The target is UPF0728 protein v1g117062, from Anthozoa.

Target sequence: MVKHKVTVMFGPYVSCGILQYKTARLEGLQELLLSDGHSVEFEKTEDRDDVELVVHGEIVFRCKIQDLQYGGDGKLDPTCHRALEAVQKAY

Starting binder sequence: NPENLMIILKRLEESANALAKEVKKYGGKDPKLTRRIEKLIVEARRDLSVARTMLKQGEDLEIIKEILKEADEIIRNASEHLKRLQ

Here is the predicted structure of the unmutated complex.
């Protein structure tokens, strides 16, 4: 199995009435990727609501941050599983 | 209206408190998941505190409603994770 260095690029989103950078919705995604053996780093962008996973300089998965559940280890989140599949298929 | 939002807020506070008690009962099996659930509870309580302050100050009810919806989502997600500890 191929293990990757995954950069999770994310924009600000409205939380608690304020447009801000928060990683609370990204924690399940991070944990699911880590549990599969990948490394994860976060990078802020200016693209509101956007989440992009980058492997080897290429975007392999996109979603809106609101598609991601608040979630402990990501195992219950179908969007996290789609993201993991995309990372696993990356070259 | 503000009275209905205060009722919803109080219900969500009670749900967060009940969830915190349940996590203490069942949290020994998976310490990593337990910590993540506790973090969600803290986040929800923070949102509820902001909403309560905004209600007292007569701030925009639509913004308050969105904050309560966010807290509700966090609490529901945390409860789903807790079921996996039980």
């Amino acid at each position: 199995m191929v293990k990757h260095k995954v950069t999770v690029m994310f924009g600000p989103y409205v939380s608690c009435g304020i447009l801000q950078y928060k990683t609370a919705r990204l924690e399940g995604l991070q944990e699911l990727l880590l549990s599969d053996g990948h490394s994860v780093e976060f990078e802020k962008t200016e693209d509101r609501d956007d989440v992009e996973l980058v492997v080897h300089g290429e975007i392999v998965f996109r979603c809106k941050i609101q598609d991601l559940q608040y979630g402990g280890d990501g195992k219950l989140d179908p969007t996290c599983h789609r993201a993991l599949e995309a990372v696993q298929k990356a070259y | 209206n503000p009275e209905n939002l205060m009722i919803i807020l109080k219900r969500l506070e009670e749900s967060a408190n009940a969830l915190a008690k349940e996590v203490k009962k069942y949290g020994g099996k998976d310490p990593k998941l337990t910590r993540r659930i506790e973090k969600l509870i803290v986040e929800a309580r923070r949102d509820l505190s902001v909403a309560r302050t905004m209600l007292k100050q007569g701030e925009d009810l639509e913004i308050i409603k969105e904050i309560l919806k966010e807290a509700d989502e966090i609490i529901r997600n945390a409860s789903e994770h807790l079921k996996r500890l039980q």

All structures and binding effects described here come from model predictions, and experiments might show something different.

## Variant 1: Lys32 and Lys39

The binder receives alanine in place of Lys32 and isoleucine in place of Lys39, both in its second helix. Predicted binding is weaker than for the parent sequence, the best design so far. The lysines form salt bridges with target Glu31 and Glu27, respectively, whereas neither replacement keeps a lasting contact. Removing positive charge opposite these helical glutamates probably explains the loss, and the swaps are dropped.

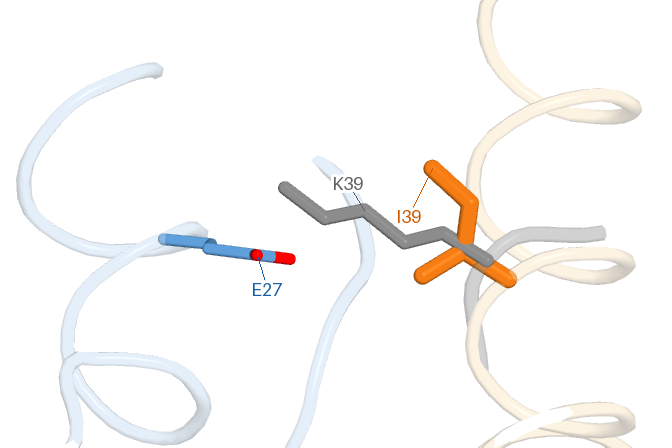
Isoleucine in place of Lys39 near target Glu27, with the old side chain gray, the new one orange and target residues blue. Only one of the repeated predictions is pictured each time, with dashes for its possible hydrogen bonds; the discussion ignores those that don't recur across predictions.

## Variant 2: Ile63 and Glu70

With leucine in place of Ile63 and aspartate in place of Glu70, both in the third helix, predicted binding is weaker. Leu63 sits more firmly against target Gly17. Glu70 hydrogen-bonds to target Ser15, Tyr70 and the Cys16 backbone; the shorter aspartate keeps only the tyrosine bond and pairs with target Arg25. That bridge may not repay the lost hydrogen bonds. The parent stays.

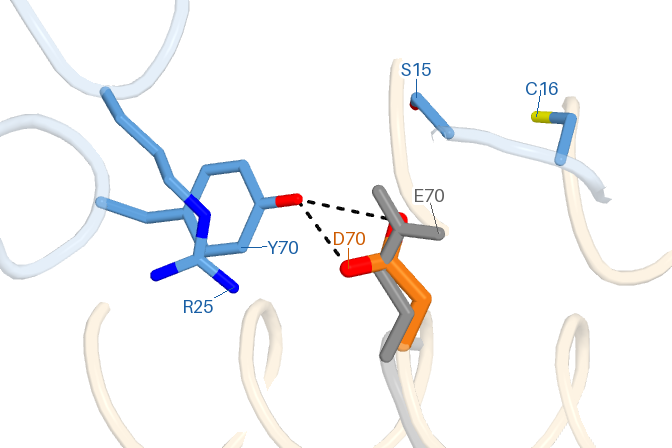
Aspartate in place of Glu70, with target Ser15, Cys16, Arg25 and Tyr70.

## Variant 3: Glu43 and Ile74

This variant has aspartate in place of Glu43 and serine in place of Ile74. Predicted binding is much weaker, and no reliable complex emerges. In the parent sequence, which is retained, Glu43 pairs with target Lys22 and Ile74 lies against target Tyr70. A small polar serine would probably cover that ring poorly, though the shortened acid may also contribute.

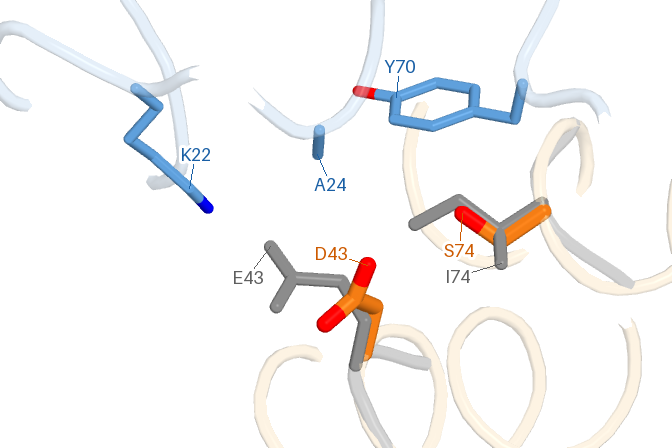
Aspartate in place of Glu43 and serine in place of Ile74, overlaid on the parent's pose, with target Lys22, Ala24 and Tyr70.

## Variant 4: Leu33, Ile74 and Arg84

Valine in place of Leu33, with alanine in place of both Ile74 and Arg84, gives far weaker predicted binding and an uncertain pose. Leu33 only grazes the target, but Arg84 pairs with target Asp73 and rests on target Leu76. The alanines plausibly cost both that charge pair and the cover over target Tyr70. None of the swaps is kept.

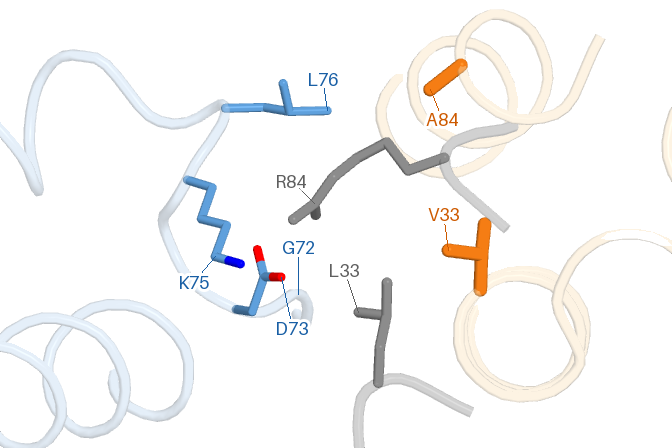
Alanine in place of Arg84 and valine in place of Leu33, with target Gly72, Asp73, Lys75 and Leu76.

## Variant 5: Glu43 and Glu73

Here the binder carries asparagine in place of Glu43 and glutamine in place of Glu73. Predicted binding is much weaker, without a dependable pose, so the parent stands. Its Glu73 forms a salt bridge with target Arg25 and touches target Tyr70. Neutral amides cannot reproduce the charge pairing with target Arg25 or Lys22, which may explain the decline.

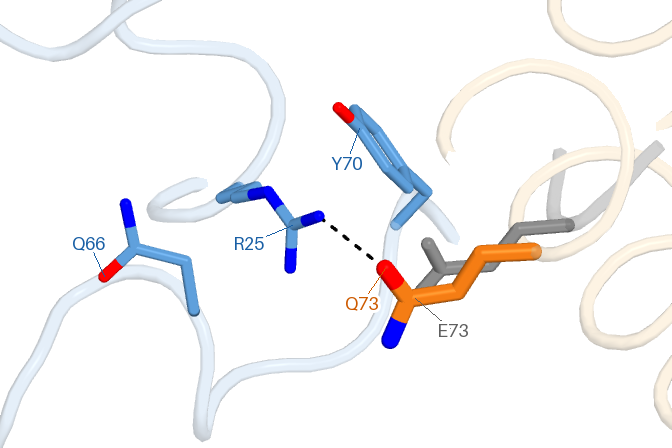
Glutamine in place of Glu73, with target Arg25, Gln66 and Tyr70.

## Variant 6: Val50 and Ile74

Isoleucine in place of Val50 and methionine in place of Ile74 leave predicted binding about the same. Position 50 loses its contact with target Cys16, while Met74 preserves the packing against target Tyr70. A flexible hydrophobic side chain thus appears acceptable beside the ring. The parent sequence is retained.

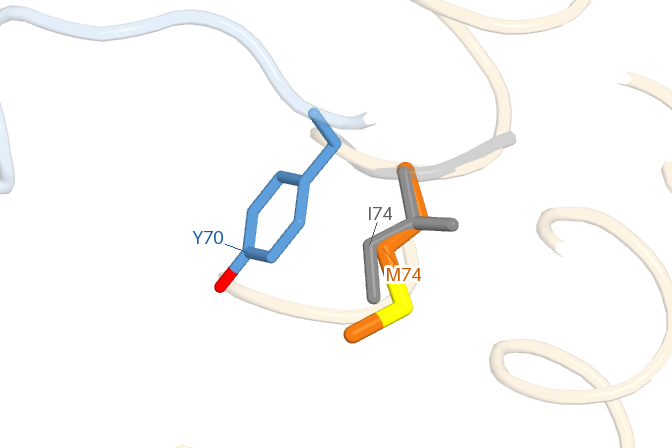
Methionine in place of Ile74, beside target Tyr70.

## Variant 7: Glu73 and Arg84

When the binder has histidine in place of Glu73 and asparagine in place of Arg84, predicted binding is far weaker. The complex cannot be placed reliably, and the variant is discarded. Both replacements are largely neutral, so the likely cost is the third helix's salt bridges to target Arg25 and Asp73.

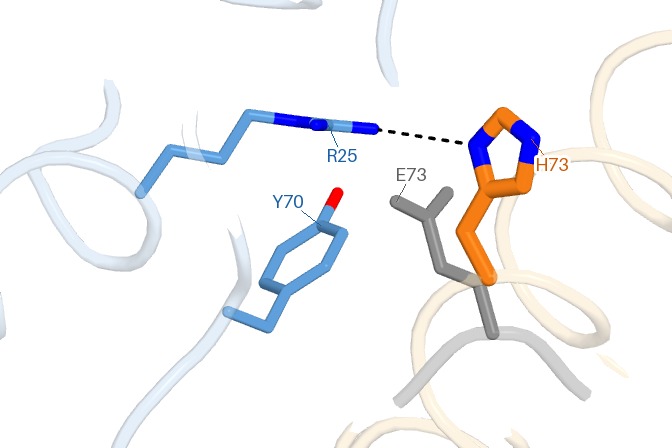
Histidine in place of Glu73, with target Arg25 and Tyr70.

## Variant 8: Glu43, Ile67 and Glu73

The swaps are tryptophan in place of Glu43, leucine in place of Ile67 and glutamine in place of Glu73. Predicted binding is weaker, and the parent stays. Trp43 lies across target Lys22, Ala24 and Tyr70, Leu67 keeps the contact with target Cys16, and Gln73 still touches the tyrosine. The added packing apparently fails to offset the lost bridges to target Lys22 and Arg25, though it may help preserve the pose that variant 5 lacks.

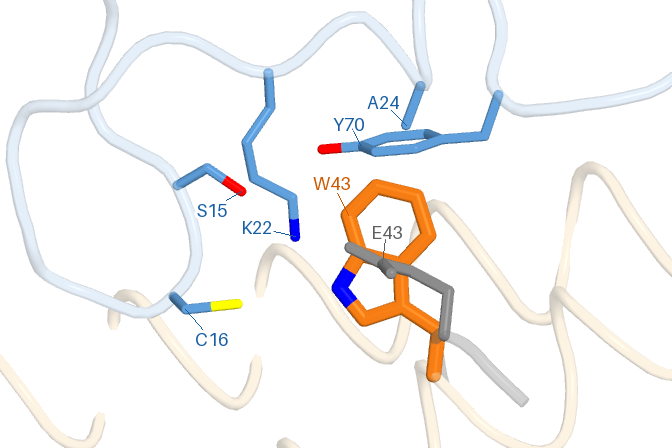
Tryptophan in place of Glu43, with target Lys22, Ala24 and Tyr70 among the residues drawn.

## Variant 9: Glu73 and Arg84

Serine in place of Glu73 and isoleucine in place of Arg84 make predicted binding much weaker, with no trustworthy pose. Isoleucine could in principle cover target Leu76, but it cannot pair with target Asp73, and serine offers target Arg25 no charge. As in variant 7, the charges seem to matter. Both swaps are dropped.

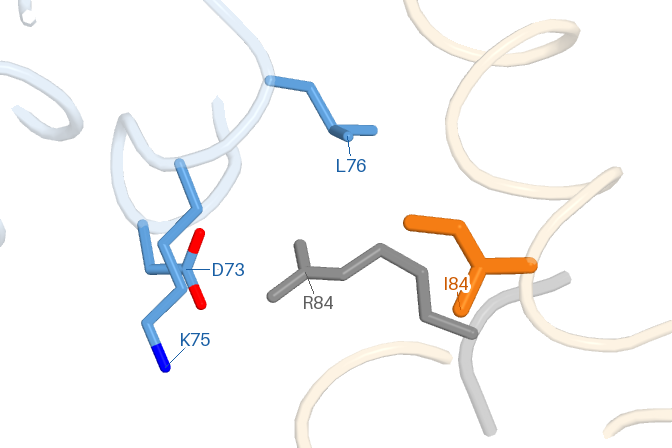
Isoleucine in place of Arg84, with target Asp73, Lys75 and Leu76.

## Variant 10: Leu40, Glu80 and His81

This variant combines tryptophan in place of Leu40, lysine in place of Glu80 and arginine in place of His81. Predicted binding is far weaker, and the pose is unresolved. In the retained parent, Leu40 contacts target Tyr70 and Glu80 only brushes target Leu76. His81 nestles against the target loop, hydrogen-bonding to its backbone at Tyr70 and Gly72. Larger side chains may disrupt this close fit.

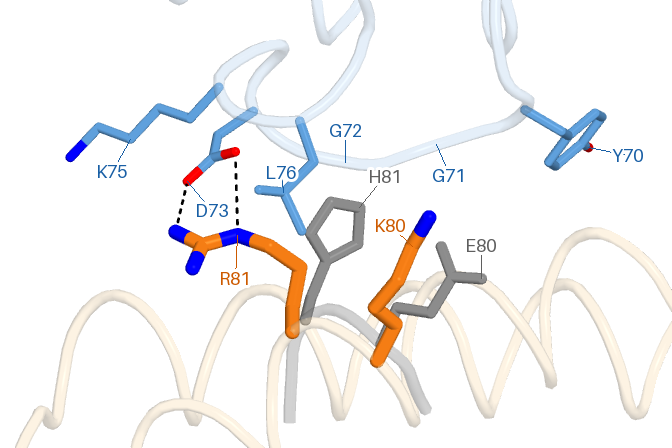
Arginine in place of His81 and lysine in place of Glu80, with target Tyr70, Gly71, Gly72 and Leu76.

## Variant 11: Ile67, Asn77 and His81

With tryptophan in place of Ile67 and serine in place of both Asn77 and His81, predicted binding is much weaker. No reliable arrangement is found, and the parent is kept. Asn77, like His81, hydrogen-bonds to the backbone of target Tyr70. Serines may be too short to reach that loop, while tryptophan could crowd target Cys16.

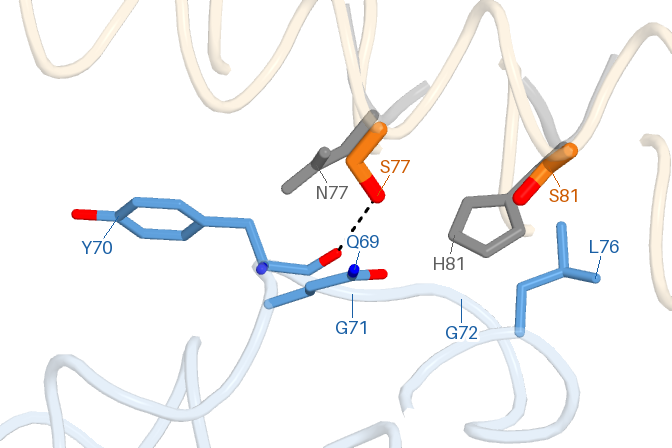
Serine in place of both His81 and Asn77, with target Gln69, Tyr70, Gly71, Gly72 and Leu76.

## Variant 12: Val50, Ile74 and Asn77

The binder takes isoleucine in place of Val50, methionine in place of Ile74 and aspartate in place of Asn77. Predicted binding is essentially unchanged, so the parent stays. Asp77 keeps the backbone hydrogen bond to target Tyr70 and also touches target Gln69. Because only this swap separates the variant from variant 6, a similarly sized polar residue seems tolerated here.

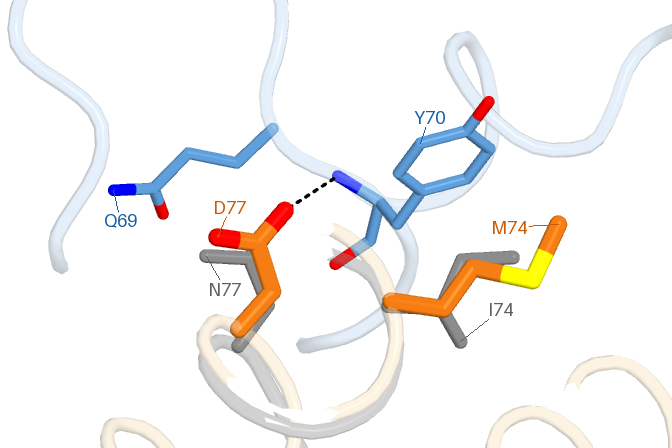
Aspartate in place of Asn77 and methionine in place of Ile74, with target Gln69 and Tyr70.

## Variant 13: Leu40, Glu70 and Asn77

Glutamate in place of Leu40, aspartate in place of Glu70 and glutamine in place of Asn77 yield far weaker predicted binding. The pose is uncertain, and the variant is set aside. Charge at position 40 may suit the ring of target Tyr70 poorly, while the other swaps alter the reach of two hydrogen-bonding side chains. Their effects cannot be separated.

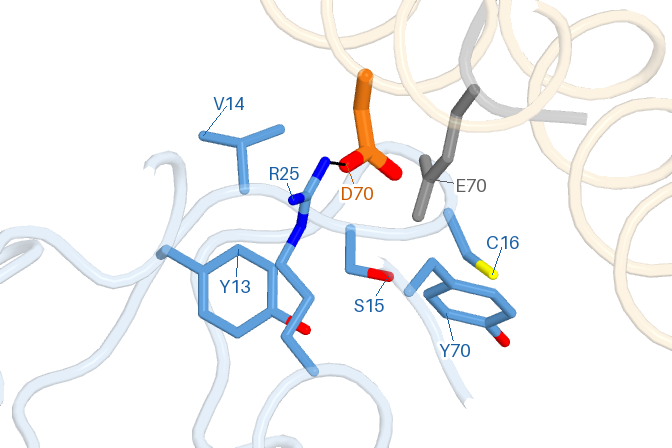
Aspartate in place of Glu70, with target Ser15, Cys16, Arg25 and Tyr70 among the residues drawn.

## Variant 14: Lys39 and Glu70

For arginine in place of Lys39 and leucine in place of Glu70, predicted binding is much weaker, with no dependable complex. Arginine retains a positive charge for target Glu27, but leucine's side chain cannot hydrogen-bond to target Ser15, Cys16 or Tyr70. Position 70 is therefore the likelier cause, though it is not tested alone. The parent remains.

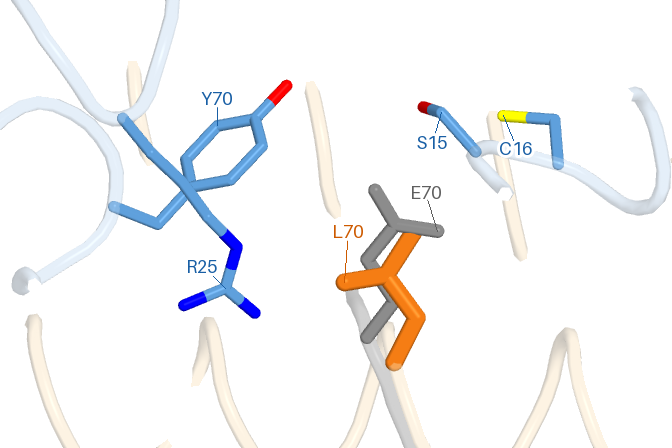
Leucine in place of Glu70, with target Ser15, Cys16, Arg25 and Tyr70.

## Variant 15: Met54 and Ile74

With lysine in place of Met54 and methionine in place of Ile74, predicted binding is stronger, and this variant becomes the parent sequence. Met74 lies against target Tyr70, while position 54 makes no lasting contact before or after. Binder Leu33 gains packing on target Gly72, but binder Glu43 loses its bridge to target Lys22. The contacts do not clearly explain the gain, and Met74 brings none alongside Ile50 in variants 6 and 12.

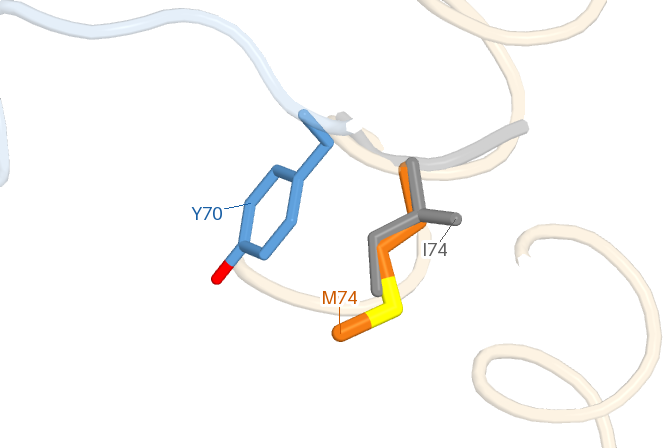
Methionine in place of Ile74, next to target Tyr70.

## Variant 16: Arg36, Val42 and Glu80

The new parent receives methionine in place of Arg36, serine in place of Val42 and alanine in place of Glu80. Predicted binding is stronger, and all three swaps carry forward. Met36 gives up a salt bridge to target Glu31 but lies against target Glu31, Gly72 and Asp73, and binder Leu40 gains contact with target Gly71. Ser42 makes no steady contact, and Ala80 only skims target Leu76. Closer packing along the glycine-rich loop may be responsible, although no swap is isolated.

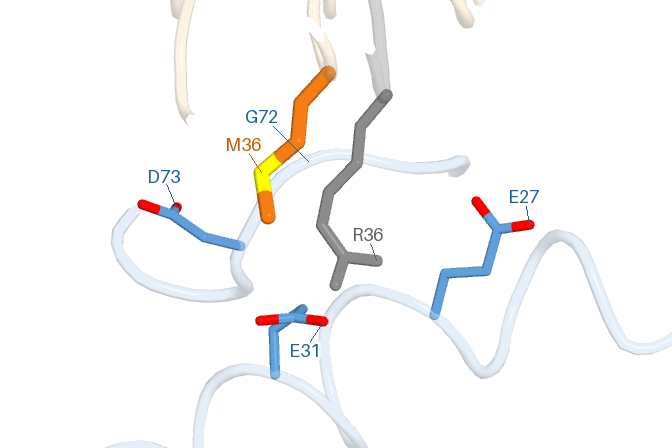
Methionine in place of Arg36, with target Glu27, Glu31, Gly72 and Asp73.

## Variant 17: Gly27 and Asp47

Glutamate in place of Gly27, in the binder's first helix, and alanine in place of Asp47, in its second, give stronger predicted binding. Both are kept. The new glutamate has no lasting target contact, and Ala47 just brushes target Cys16, so the contacts explain little. An indirect effect is possible, since both new residues favor helices more than those they replace.

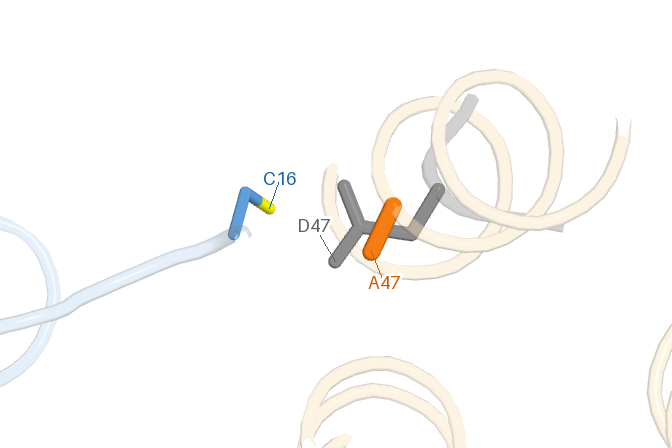
Alanine in place of Asp47, near target Cys16.

## What the predictions favor

Variant 17 is the best design overall, with a confidently modelled interface and far stronger predicted binding than the starting binder.

Final binder sequence: NPENLMIILKRLEESANALAKEVKKYEGKDPKLTRMIEKLISEARRALSVARTKLKQGEDLEIIKEILKEADEMIRNASAHLKRLQ

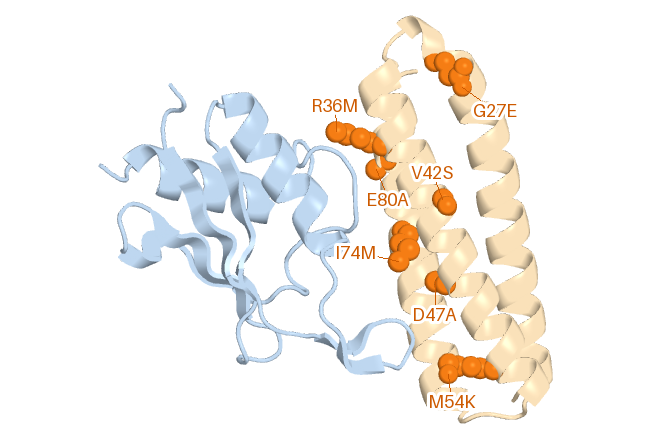
The whole final complex, with the target pale blue, the binder pale orange and side chains that differ from the start as orange spheres.

The predictions favor a binder whose second and third helices surround target Tyr70 and the glycine-rich loop that follows it. Hydrophobic side chains suit binder positions 40 and 74 beside the ring and position 67 at target Cys16, and methionine fits position 36 along the loop. Among the polar residues, the favored choices are glutamate at binder position 70, reaching target Ser15, Cys16 and Tyr70, asparagine or aspartate at 77 for the loop backbone, and histidine at 81 against target Gly72 and Leu76.

Complementary charges complete the interface: binder Lys32 and Lys39 meet target Glu31 and Glu27, binder Glu73 meets target Arg25, and binder Arg84 meets target Asp73. The bridges from binder positions 36 and 43 appear dispensable, since improved variants lack them.

Because every variant combines swaps, advice on single positions is an inference. With that limit, the predictions argue against removing the four retained charge pairs, shrinking position 74, shortening Glu70 or making it hydrophobic, replacing His81, and placing a charged or very bulky side chain at position 40.